An antibody Fv against a Klebsiella Gp27 family phage protein

An asparagine on a loop between helices marks the centre of this site on the Gp27 family phage protein from Klebsiella. In the starting model both antibody chains hydrogen-bond to it, while nearby loops reach a helical face and several arginines. Structures and binding outcomes here are plausible estimates from structure prediction, not measurements.

Target: MARTSPIDRLPADIKNQLYKELINTNFTDYDHIYSWLIGKGFNISRSSIHRYSVKHKDEIIGLSYEDRIKKANLRLSALNIASQLYSGEAPNDIKNRAELILKWAFIQ

Starting Fv: VH: EVQLVESGGGLVQPGGSLRLSCAASGFTISDYQMHWVRQAPGKGLEWVAVVYTKYGVINYADSVKGRFTISADTSKNTAYLQMNSLRAEDTAVYYCSRTDRNYDGAMDYWGQGTLVTVSS VL: DIQMTQSPSSLSASVGDRVTITCRASQDIFDSLAWYQQKPGKAPKLLIYSVDTLQSGVPSRFSGSRSGTDFTLTISSLQPEDFATYYCQQSDWSKPVWTFGQGTKVEIK

Co-folded model of the target and the binder:
């Protein structure tokens, strides 16, 4: 079993944002993540962030992919509902109806 | 190439004040965590304080909180330790050191130290 | 607070001996463990950082290892220049605090 990392002890919201930053920078900007964590009061080295990201790369990418798939499935469900309720409208109009359904669902 | 030179040590009475300087060359101090570490005669090493000017980080050992103030002047590439309300137990050689962000907290370069003696 | 308990406090050894020094952390310190050598009248010198990474210019007879929260500095074949005091040091991931072990004096037998 590989060593544990201080990143596993981070608050969940901080760890989630770290994952997003790694993906957004394509695992290339550890100076930014280091600076951000120092600003939050965490004394975690740049090399520790790098070691963690290399070890967990597949997990980090997989979680981002799962979120995108869930979002896509919600959009397809809304499109199906809109196509049933507004049968006969042009495809772009039905798509716009689906967007309103999604917006309503997330606001609530 | 990297050098740290401490100065400002000397003899001072209890309750007195002293200001130590750590002049750095070969690197820009704002890019590093700058430390003071002290060693009482015949004793081990004790971490005293850190400043990381780039990120506004300052912290102190409990033994010196409220009495010592660490600072840095990036235009002079120099770190400082203002020591107030000095006690006999503050007698030590004071070292300046730095930590690189990639070294997991290790202090890769040290000065040769400056002696502070607190005695009546 | 994280404490570093270093053992032994001193040891006597002959040139050519294998020497081991142990440092125990009171909590998990992950990879934030360094070893220093200090000779009388001189500043400490970094030997090993990140548990087992040799600092540039340090002879390969020095090595570091860990088992749980126990960290070991090993000198595989002691040389005359290795008679010194050795310190371990940790840094806290959750706040900017540093702690040294009490030191181990290595003396010539």
């Amino acid at each position: 079993m590989a060593r544990t990392s201080p990143i596993d002890r981070l608050p969940a919201d901080i760890k989630n944002q770290l994952y997003k930053e790694l993906i957004n920078t394509n695992f290339t900007d550890y100076d930014h993540i280091y600076s951000w964590l120092i600003g939050k009061g965490f004394n975690i080295s740049r090399s520790s962030i790098h070691r963690y990201s290399v070890k967990h790369k597949d997990e980090i990418i997989g979680l981002s992919y799962e979120d995108r798939i869930k979002k896509a499935n919600l959009r397809l469900s809304a499109l199906n509902i809109a196509s049933q309720l507004y049968s006969g409208e042009a495809p772009n109009d039905i798509k716009n109806r689906a967007e309103l359904i999604l917006k309503w669902a997330f606001i609530q | 190439e990297v050098q740290l030179v401490e100065s400002g040590g000397g003899l001072v009475q209890p309750g007195g004040s002293l200001r130590l300087s750590c002049a750095a060359s070969g690197f820009t101090i704002s890019d590093y965590q700058m430390h003071w570490v002290r060693q009482a005669p015949g004793k081990g090493l004790e971490w005293v304080a850190v400043v990381y000017t780039k990120y506004g980080v300052i912290n102190y050992a409990d033994s010196v909180k409220g009495r010592f103030t660490i600072s840095a002047d990036t235009s002079k590439n120099t770190a400082y330790l203002q020591m107030n309300s000095l006690r006999a137990e503050d007698t030590a050689v004071y070292y300046c050191s730095r930590t690189d962000r990639n070294y997991d907290g290790a202090m890769d370069y040290w000065g040769q130290g400056t002696l502070v003696t607190v005695s009546s | 607070d994280i404490q570093m308990t270093q053992s032994p406090s001193s040891l006597s050894a002959s040139v050519g001996d294998r020497v081991t020094i142990t440092c125990r952390a009171s909590q998990d310190i992950f990879d934030s463990l360094a070893w220093y050598q200090q000779k009388p009248g001189k500043a400490p010198k970094l030997l090993i950082y990140s548990v087992d990474t040799l600092q540039s210019g340090v002879p390969s007879r020095f090595s570091g290892s860990r088992s749980g929260t126990d960290f070991t500095l090993t000198i595989s074949s002691l040389q005359p220049e290795d008679f010194a005091t050795y310190y371990c040091q940790q840094s806290d991931w959750s706040k900017p605090v540093w702690t040294f072990g009490q030191g181990t004096k290595v003396e010539i037998k």

The prefixes H: and L: mark the antibody's heavy and light chains, numbered sequentially; unprefixed residues belong to the target. Each mutant is built on and compared with the incumbent, the best design so far.

1. It would seem from the prediction that L:S50Q/L:K95S leaves affinity for the target lower. L:Ser50 in CDR-L2 only grazes Arg3 and Arg51, and L:Lys95 in CDR-L3 only grazes Gly41 and Asn43. The mutant has no reliably modelled pose, and such faint contacts do not explain why. The starting design stays.

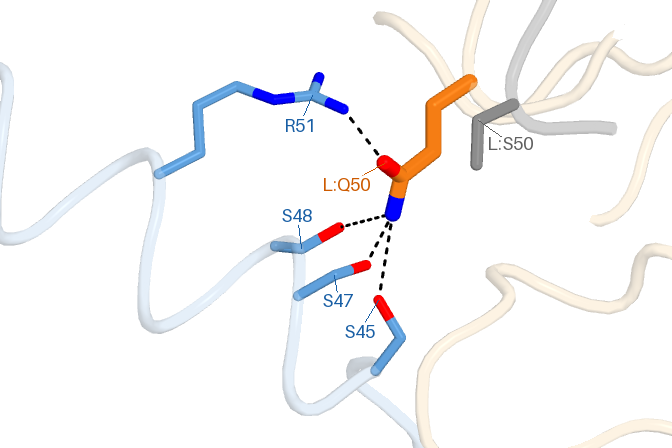
L:S50Q near Ser45, Ser47, Ser48 and Arg51, with the old side chain gray, the new one orange and target residues blue. Dashes in these pictures mark polar contacts in a single prediction; some don't hold up in repeat predictions, and the text doesn't count them.

2. L:F30I/L:S50R likely makes the Fv a looser binder in the model. The ring of L:Phe30 in CDR-L1 lies against Thr4, Ser5, Pro6 and Arg9. Isoleucine may cover that stretch less well, and the new arginine could repel Arg3 and Arg51. With the pose uncertain, neither explanation can be checked.

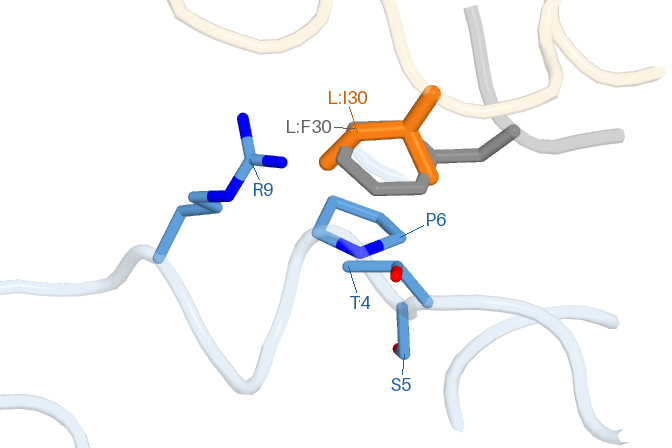
L:F30I beside Thr4, Ser5, Pro6 and Arg9.

3. Assessed for binding, H:Y52S/L:F30L is predicted to hold the target far less strongly than the incumbent. H:Tyr52 in CDR-H2 both rests against and hydrogen-bonds to Tyr34. Serine keeps a hydroxyl but lacks the reach, while leucine removes the flat ring over Pro6. Either loss could account for the ill-defined complex.

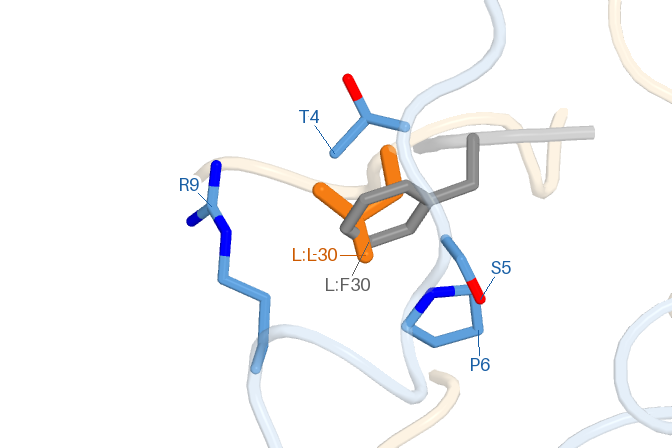
L:F30L beside Thr4, Ser5, Pro6 and Arg9.

4. H:Y55I/L:S91A appears to leave predicted affinity higher. H:Ile55 in CDR-H2 keeps the tyrosine's packing against Ser35 and Ile38, but gives up its Tyr34 contact and its hydrogen bond to Ser35. The neighbours adjust: H:Tyr52 moves its hydrogen bond from Tyr34 to Ser35, and H:Gln33 gains one to Tyr34. A compact hydrophobe may let these loops settle better against the helix, although L:Ala91, which brushes Asn43 as the serine did, could also contribute. This mutant becomes the incumbent.

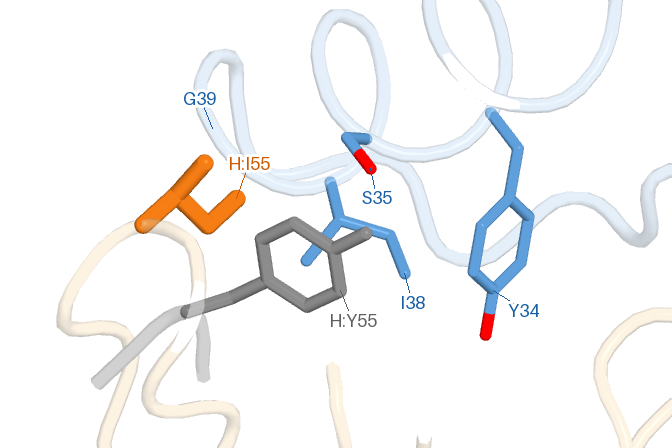
H:Y55I beside Tyr34, Ser35, Ile38 and Gly39.

5. H:N102L/L:A91H/L:D92Q/L:W98L is expected to make a much looser binder. H:Asn102 in CDR-H3 lies against Arg46 and bonds through its backbone to Ser47, a polar setting that may suit leucine poorly. The other substitutions all border Asn43, where L:Asp92 makes a backbone hydrogen bond and L:Trp98 packs. No dependable pose emerges to separate their effects.

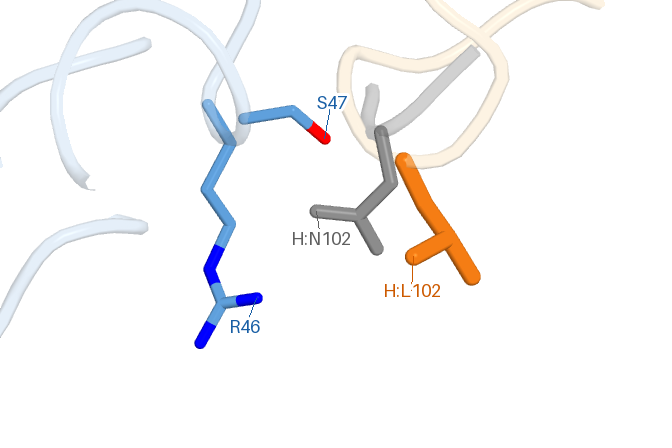
H:N102L, overlaid on the incumbent's pose, with Arg46 and Ser47.

6. For H:Y52R/H:R101Y/L:F30L/L:D31T, computed binding is far weaker than the incumbent's. H:Arg101 forms a salt bridge with the target's Asp31, while L:Asp31 pairs with Arg3 and Arg51. Neutral replacements cannot keep these bridges, and the rings of H:Tyr52 and L:Phe30 go as well. The combined losses plausibly explain why the model cannot place the Fv.

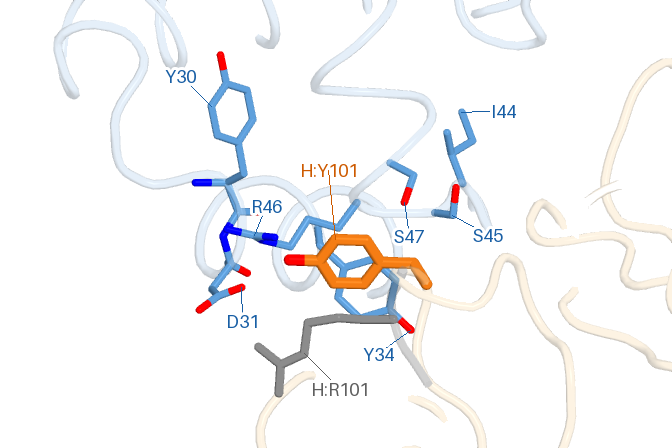
H:R101Y, overlaid on the incumbent's pose, with Asp31, Tyr34 and Arg46.

7. It would seem that H:R101S/L:D52T leaves modelled affinity much lower. Besides pairing with Asp31, the long side chain of H:Arg101 lies along Tyr34 and Arg46; serine offers neither the charge nor the length. L:Asp52 has no persistent contact in the incumbent, so suspicion falls mainly on the heavy chain, though the mutant's pose is unresolved.

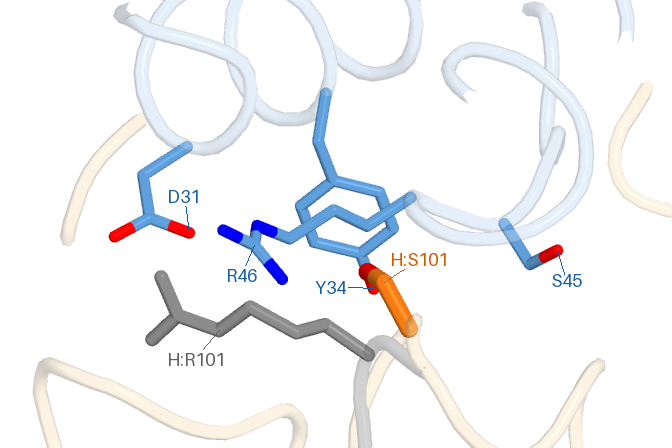
H:R101S, overlaid on the incumbent's pose, with Asp31, Tyr34, Ser45 and Arg46.

8. H:N102E/L:D28T/L:F30G/L:W93D likely makes a far looser binder, by prediction. L:Trp93 in CDR-L3 covers Pro6, Arg9, Phe42 and Ile44, a largely nonpolar patch ill suited to aspartate. The adjoining L:Phe30 ring and the salt bridge from L:Asp28 to Arg9 are also removed. No convincing complex forms, and any effect of glutamate near Arg46 is obscured.

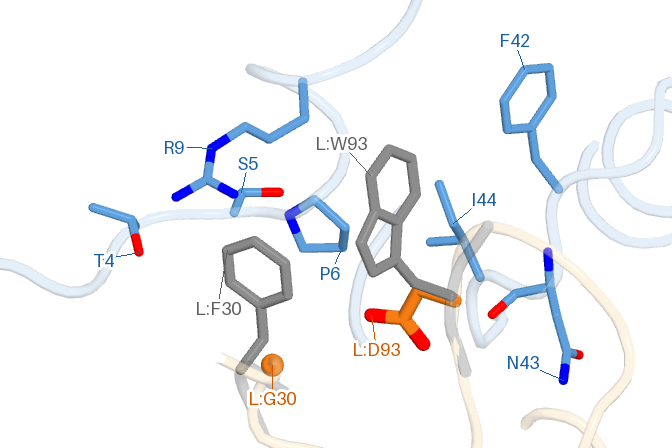
L:W93D and L:F30G, overlaid on the incumbent's pose, with Pro6, Arg9, Phe42 and Ile44.

9. H:Y52L/L:P96A is predicted to bind much less strongly than the incumbent. H:Tyr52 now spans Tyr34, Ser35 and Ile38, and leucine can supply neither its broad face nor its hydrogen bond to Ser35. L:Pro96 hardly meets Asn43, but may help shape CDR-L3. The docking becomes uncertain.

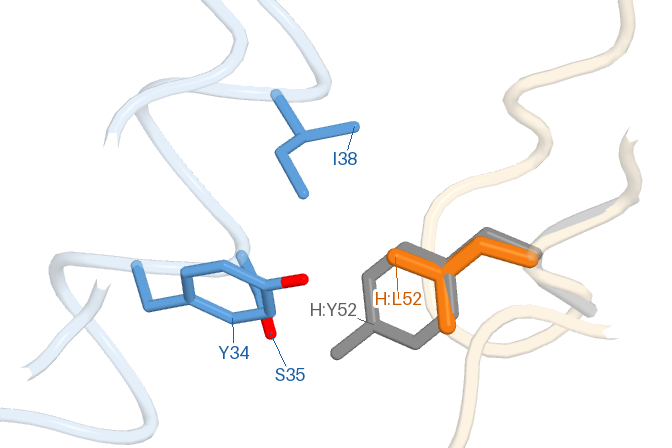
H:Y52L, overlaid on the incumbent's pose, with Tyr34, Ser35 and Ile38.

10. H:Q33H/L:F30A appears to leave computed affinity far lower. The amide of H:Gln33 in CDR-H1 links Tyr34 and Asn43 by hydrogen bonds, a geometry that the stiffer histidine may not reproduce. Alanine also strips away most of the surface facing Pro6. The model finds no trustworthy arrangement.

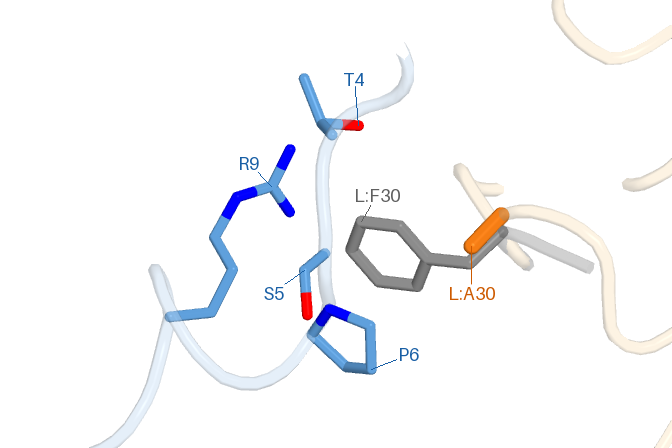
L:F30A, overlaid on the incumbent's pose, with Thr4, Ser5, Pro6 and Arg9.

11. L:D28T/L:P96Y is expected to make the Fv a much looser binder. Threonine cannot maintain the salt bridge from L:Asp28 to Arg9, and tyrosine puts a large, hydroxyl-tipped ring where proline scarcely reached Asn43. Without a settled pose, lost charge cannot be distinguished from poor fit.

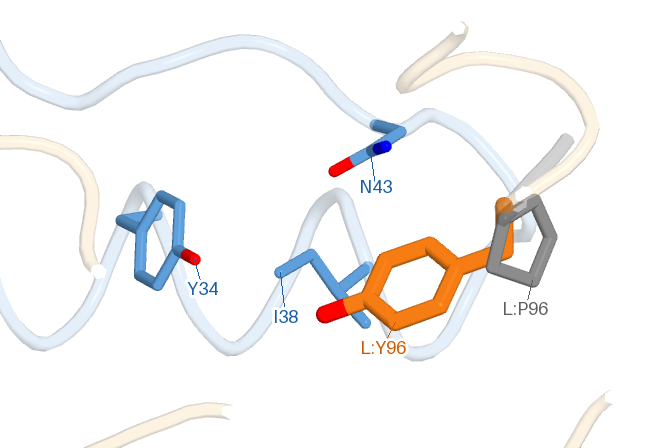
L:P96Y, overlaid on the incumbent's pose, with Tyr34, Ile38 and Asn43.

12. When H:Y52F/H:I55Y/L:A91G/L:W93Y is assessed, predicted binding is far weaker. Phenylalanine lacks the hydroxyl H:Tyr52 offers Ser35, and tyrosine has less surface than L:Trp93 for the patch around Phe42. H:Ile55 also reverts to a bulkier residue, and glycine may loosen CDR-L3. Keeping the rings aromatic is not enough to preserve a clear pose in this combination.

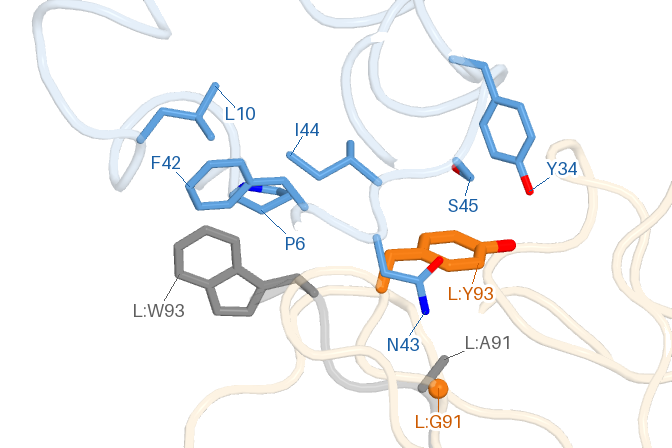
L:W93Y and L:A91G, overlaid on the incumbent's pose, with Pro6, Phe42, Asn43 and Ile44.

13. It would seem that H:I55M/H:D104Q/L:W93S/L:K95L leaves predicted affinity much lower. Here the new contacts can be read. L:Ser93 retains the backbone hydrogen bond to Asn43 but loses the tryptophan's packing. H:Gln104 still bonds to Ser45 and Ser48, but lacks the aspartate's salt bridge to Arg51. H:Met55 trades Ile38 for Gly39, and L:Leu95 stays marginal. The surviving hydrogen bonds apparently cannot offset the lost packing and charge.

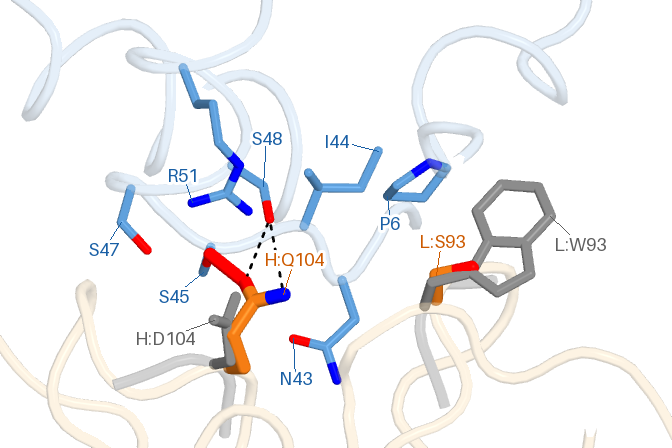
L:W93S and H:D104Q with Pro6, Asn43, Ile44, Ser45, Ser48 and Arg51.

14. H:R101K/H:N102D likely makes a tighter binder in the model. H:Asp102 adds a salt bridge to Arg46 and a hydrogen bond to the Ser47 backbone. A short carboxylate suits the start of a helix, where backbone amides are exposed. H:Lys101 keeps the packing on Tyr34 and Arg46 and the backbone bond to Arg46, although here it misses Asp31 and brings its charge near Arg46. The aspartate is the likelier source of the gain, but is not tested alone. Both substitutions are carried forward.

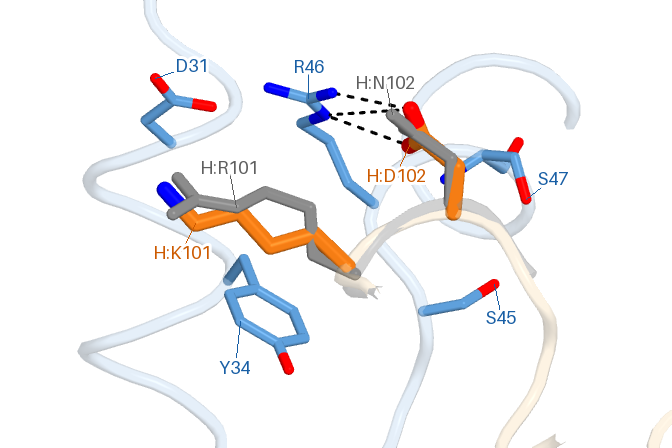
H:R101K and H:N102D with Asp31, Tyr34, Ser45, Arg46 and Ser47.

15. H:Y52S/L:F30Y is computed to bind far less strongly than this incumbent. Tyrosine preserves a ring for Pro6, but serine again removes the broad contact with Tyr34, Ser35 and Ile38. That loss could suffice to explain the unreliable pose, so tolerance for the added hydroxyl remains unknown.

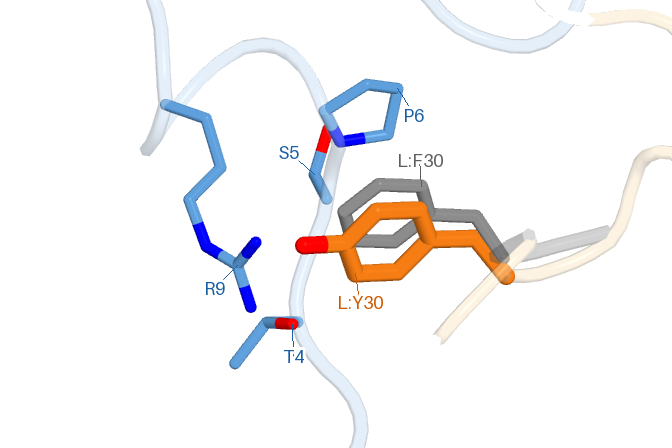
L:F30Y, overlaid on the incumbent's pose, with Thr4, Ser5, Pro6 and Arg9.

16. H:T53P/L:D92L/L:P96F/L:V97T appears to leave modelled affinity higher. L:Phe96 packs against Ile38 and Asn43, where proline made only glancing contact, while L:Trp98 loses its packing on Asn43. L:Leu92 remains peripheral, and H:Pro53 and L:Thr97 have no lasting target contact. The new nonpolar contact with Ile38 is a plausible cause, though not isolated. Tyrosine in mutant 11 may have been hampered by its hydroxyl or by the accompanying substitution. All these substitutions enter the incumbent.

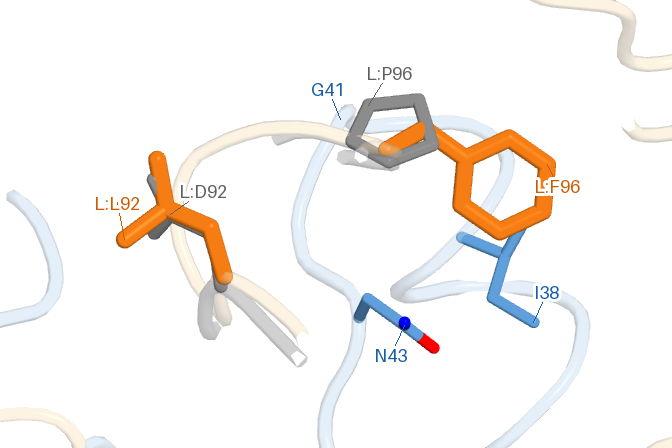
L:P96F and L:D92L with Ile38, Gly41 and Asn43.

17. H:Q33M/H:I55Y/H:K101M/L:F30Y is expected to make a far looser binder. In the incumbent's model, H:Lys101 does reach Asp31. The methionines keep roughly the original lengths, but forfeit that salt bridge and the hydrogen bonds from H:Gln33 to Tyr34 and Asn43. Lost polar pairing may be what leaves the pose undefined, though the tyrosines could contribute.

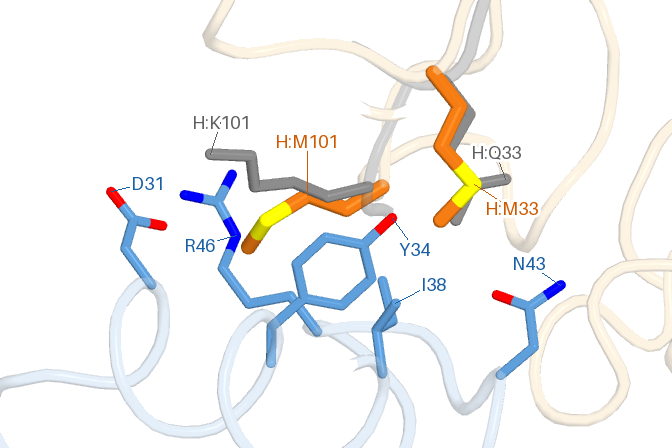
H:K101M and H:Q33M, overlaid on the incumbent's pose, with Asp31, Tyr34, Asn43 and Arg46.

18. For H:Y52R/H:D102G/L:D28E/L:F96I, predicted binding is much weaker than the incumbent's. Glycine removes the carboxylate serving Arg46 and Ser47, and the rings of H:Tyr52 and L:Phe96 both leave Ile38. Glutamate keeps the charge facing Arg9 but changes its reach. The complex is too uncertain to apportion the loss.

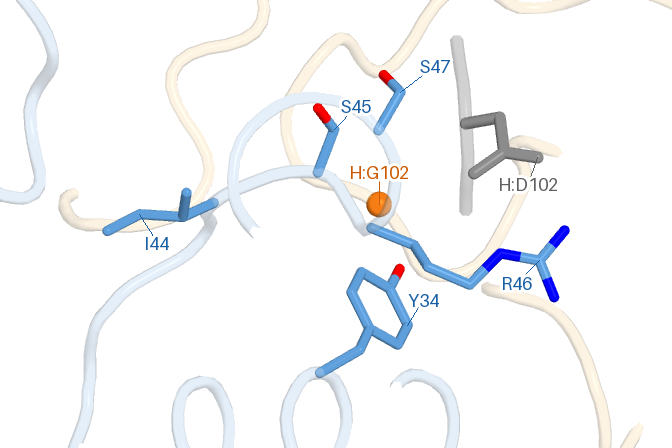
H:D102G, overlaid on the incumbent's pose, with Ser45, Arg46 and Ser47.

The best design is mutant 16, which carries H:T53P/H:Y55I/H:R101K/H:N102D and L:S91A/L:D92L/L:P96F/L:V97T. It is predicted to bind far better than the starting Fv, with a confidently modelled interface.

Final Fv: VH: EVQLVESGGGLVQPGGSLRLSCAASGFTISDYQMHWVRQAPGKGLEWVAVVYPKIGVINYADSVKGRFTISADTSKNTAYLQMNSLRAEDTAVYYCSRTDKDYDGAMDYWGQGTLVTVSS VL: DIQMTQSPSSLSASVGDRVTITCRASQDIFDSLAWYQQKPGKAPKLLIYSVDTLQSGVPSRFSGSRSGTDFTLTISSLQPEDFATYYCQQALWSKFTWTFGQGTKVEIK

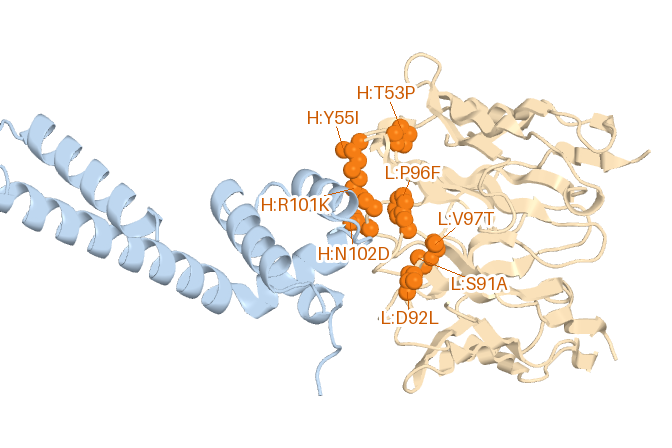
The final complex, with the target pale blue, the Fv pale orange and side chains that differ from the start as orange spheres.

Because every mutant combines substitutions, the preferences at single positions are inferences. The predictions favor large aromatic side chains, L:Phe30 and L:Trp93, over the patch formed by Pro6, Arg9, Phe42 and Ile44. On the helix bearing Tyr34, Ser35 and Ile38, they favor the ring and hydroxyl of H:Tyr52, with nonpolar support from H:Ile55, H:Val57 and L:Phe96. Asn43 is held by the amide of H:Gln33 and the backbone of L:Trp93.

Around this packing, they favor complementary charge: L:Asp28 for Arg9, L:Asp31 for Arg3 and Arg51, H:Asp102 for Arg46, and a long cation such as H:Lys101 for the target's Asp31. H:Asp104 supplies hydrogen bonds to Ser45 and Ser48. The changes to avoid, on these predictions, are shrinking the aromatic anchors, neutralizing the paired charges, and replacing hydrogen-bonding groups with nonpolar ones of similar size.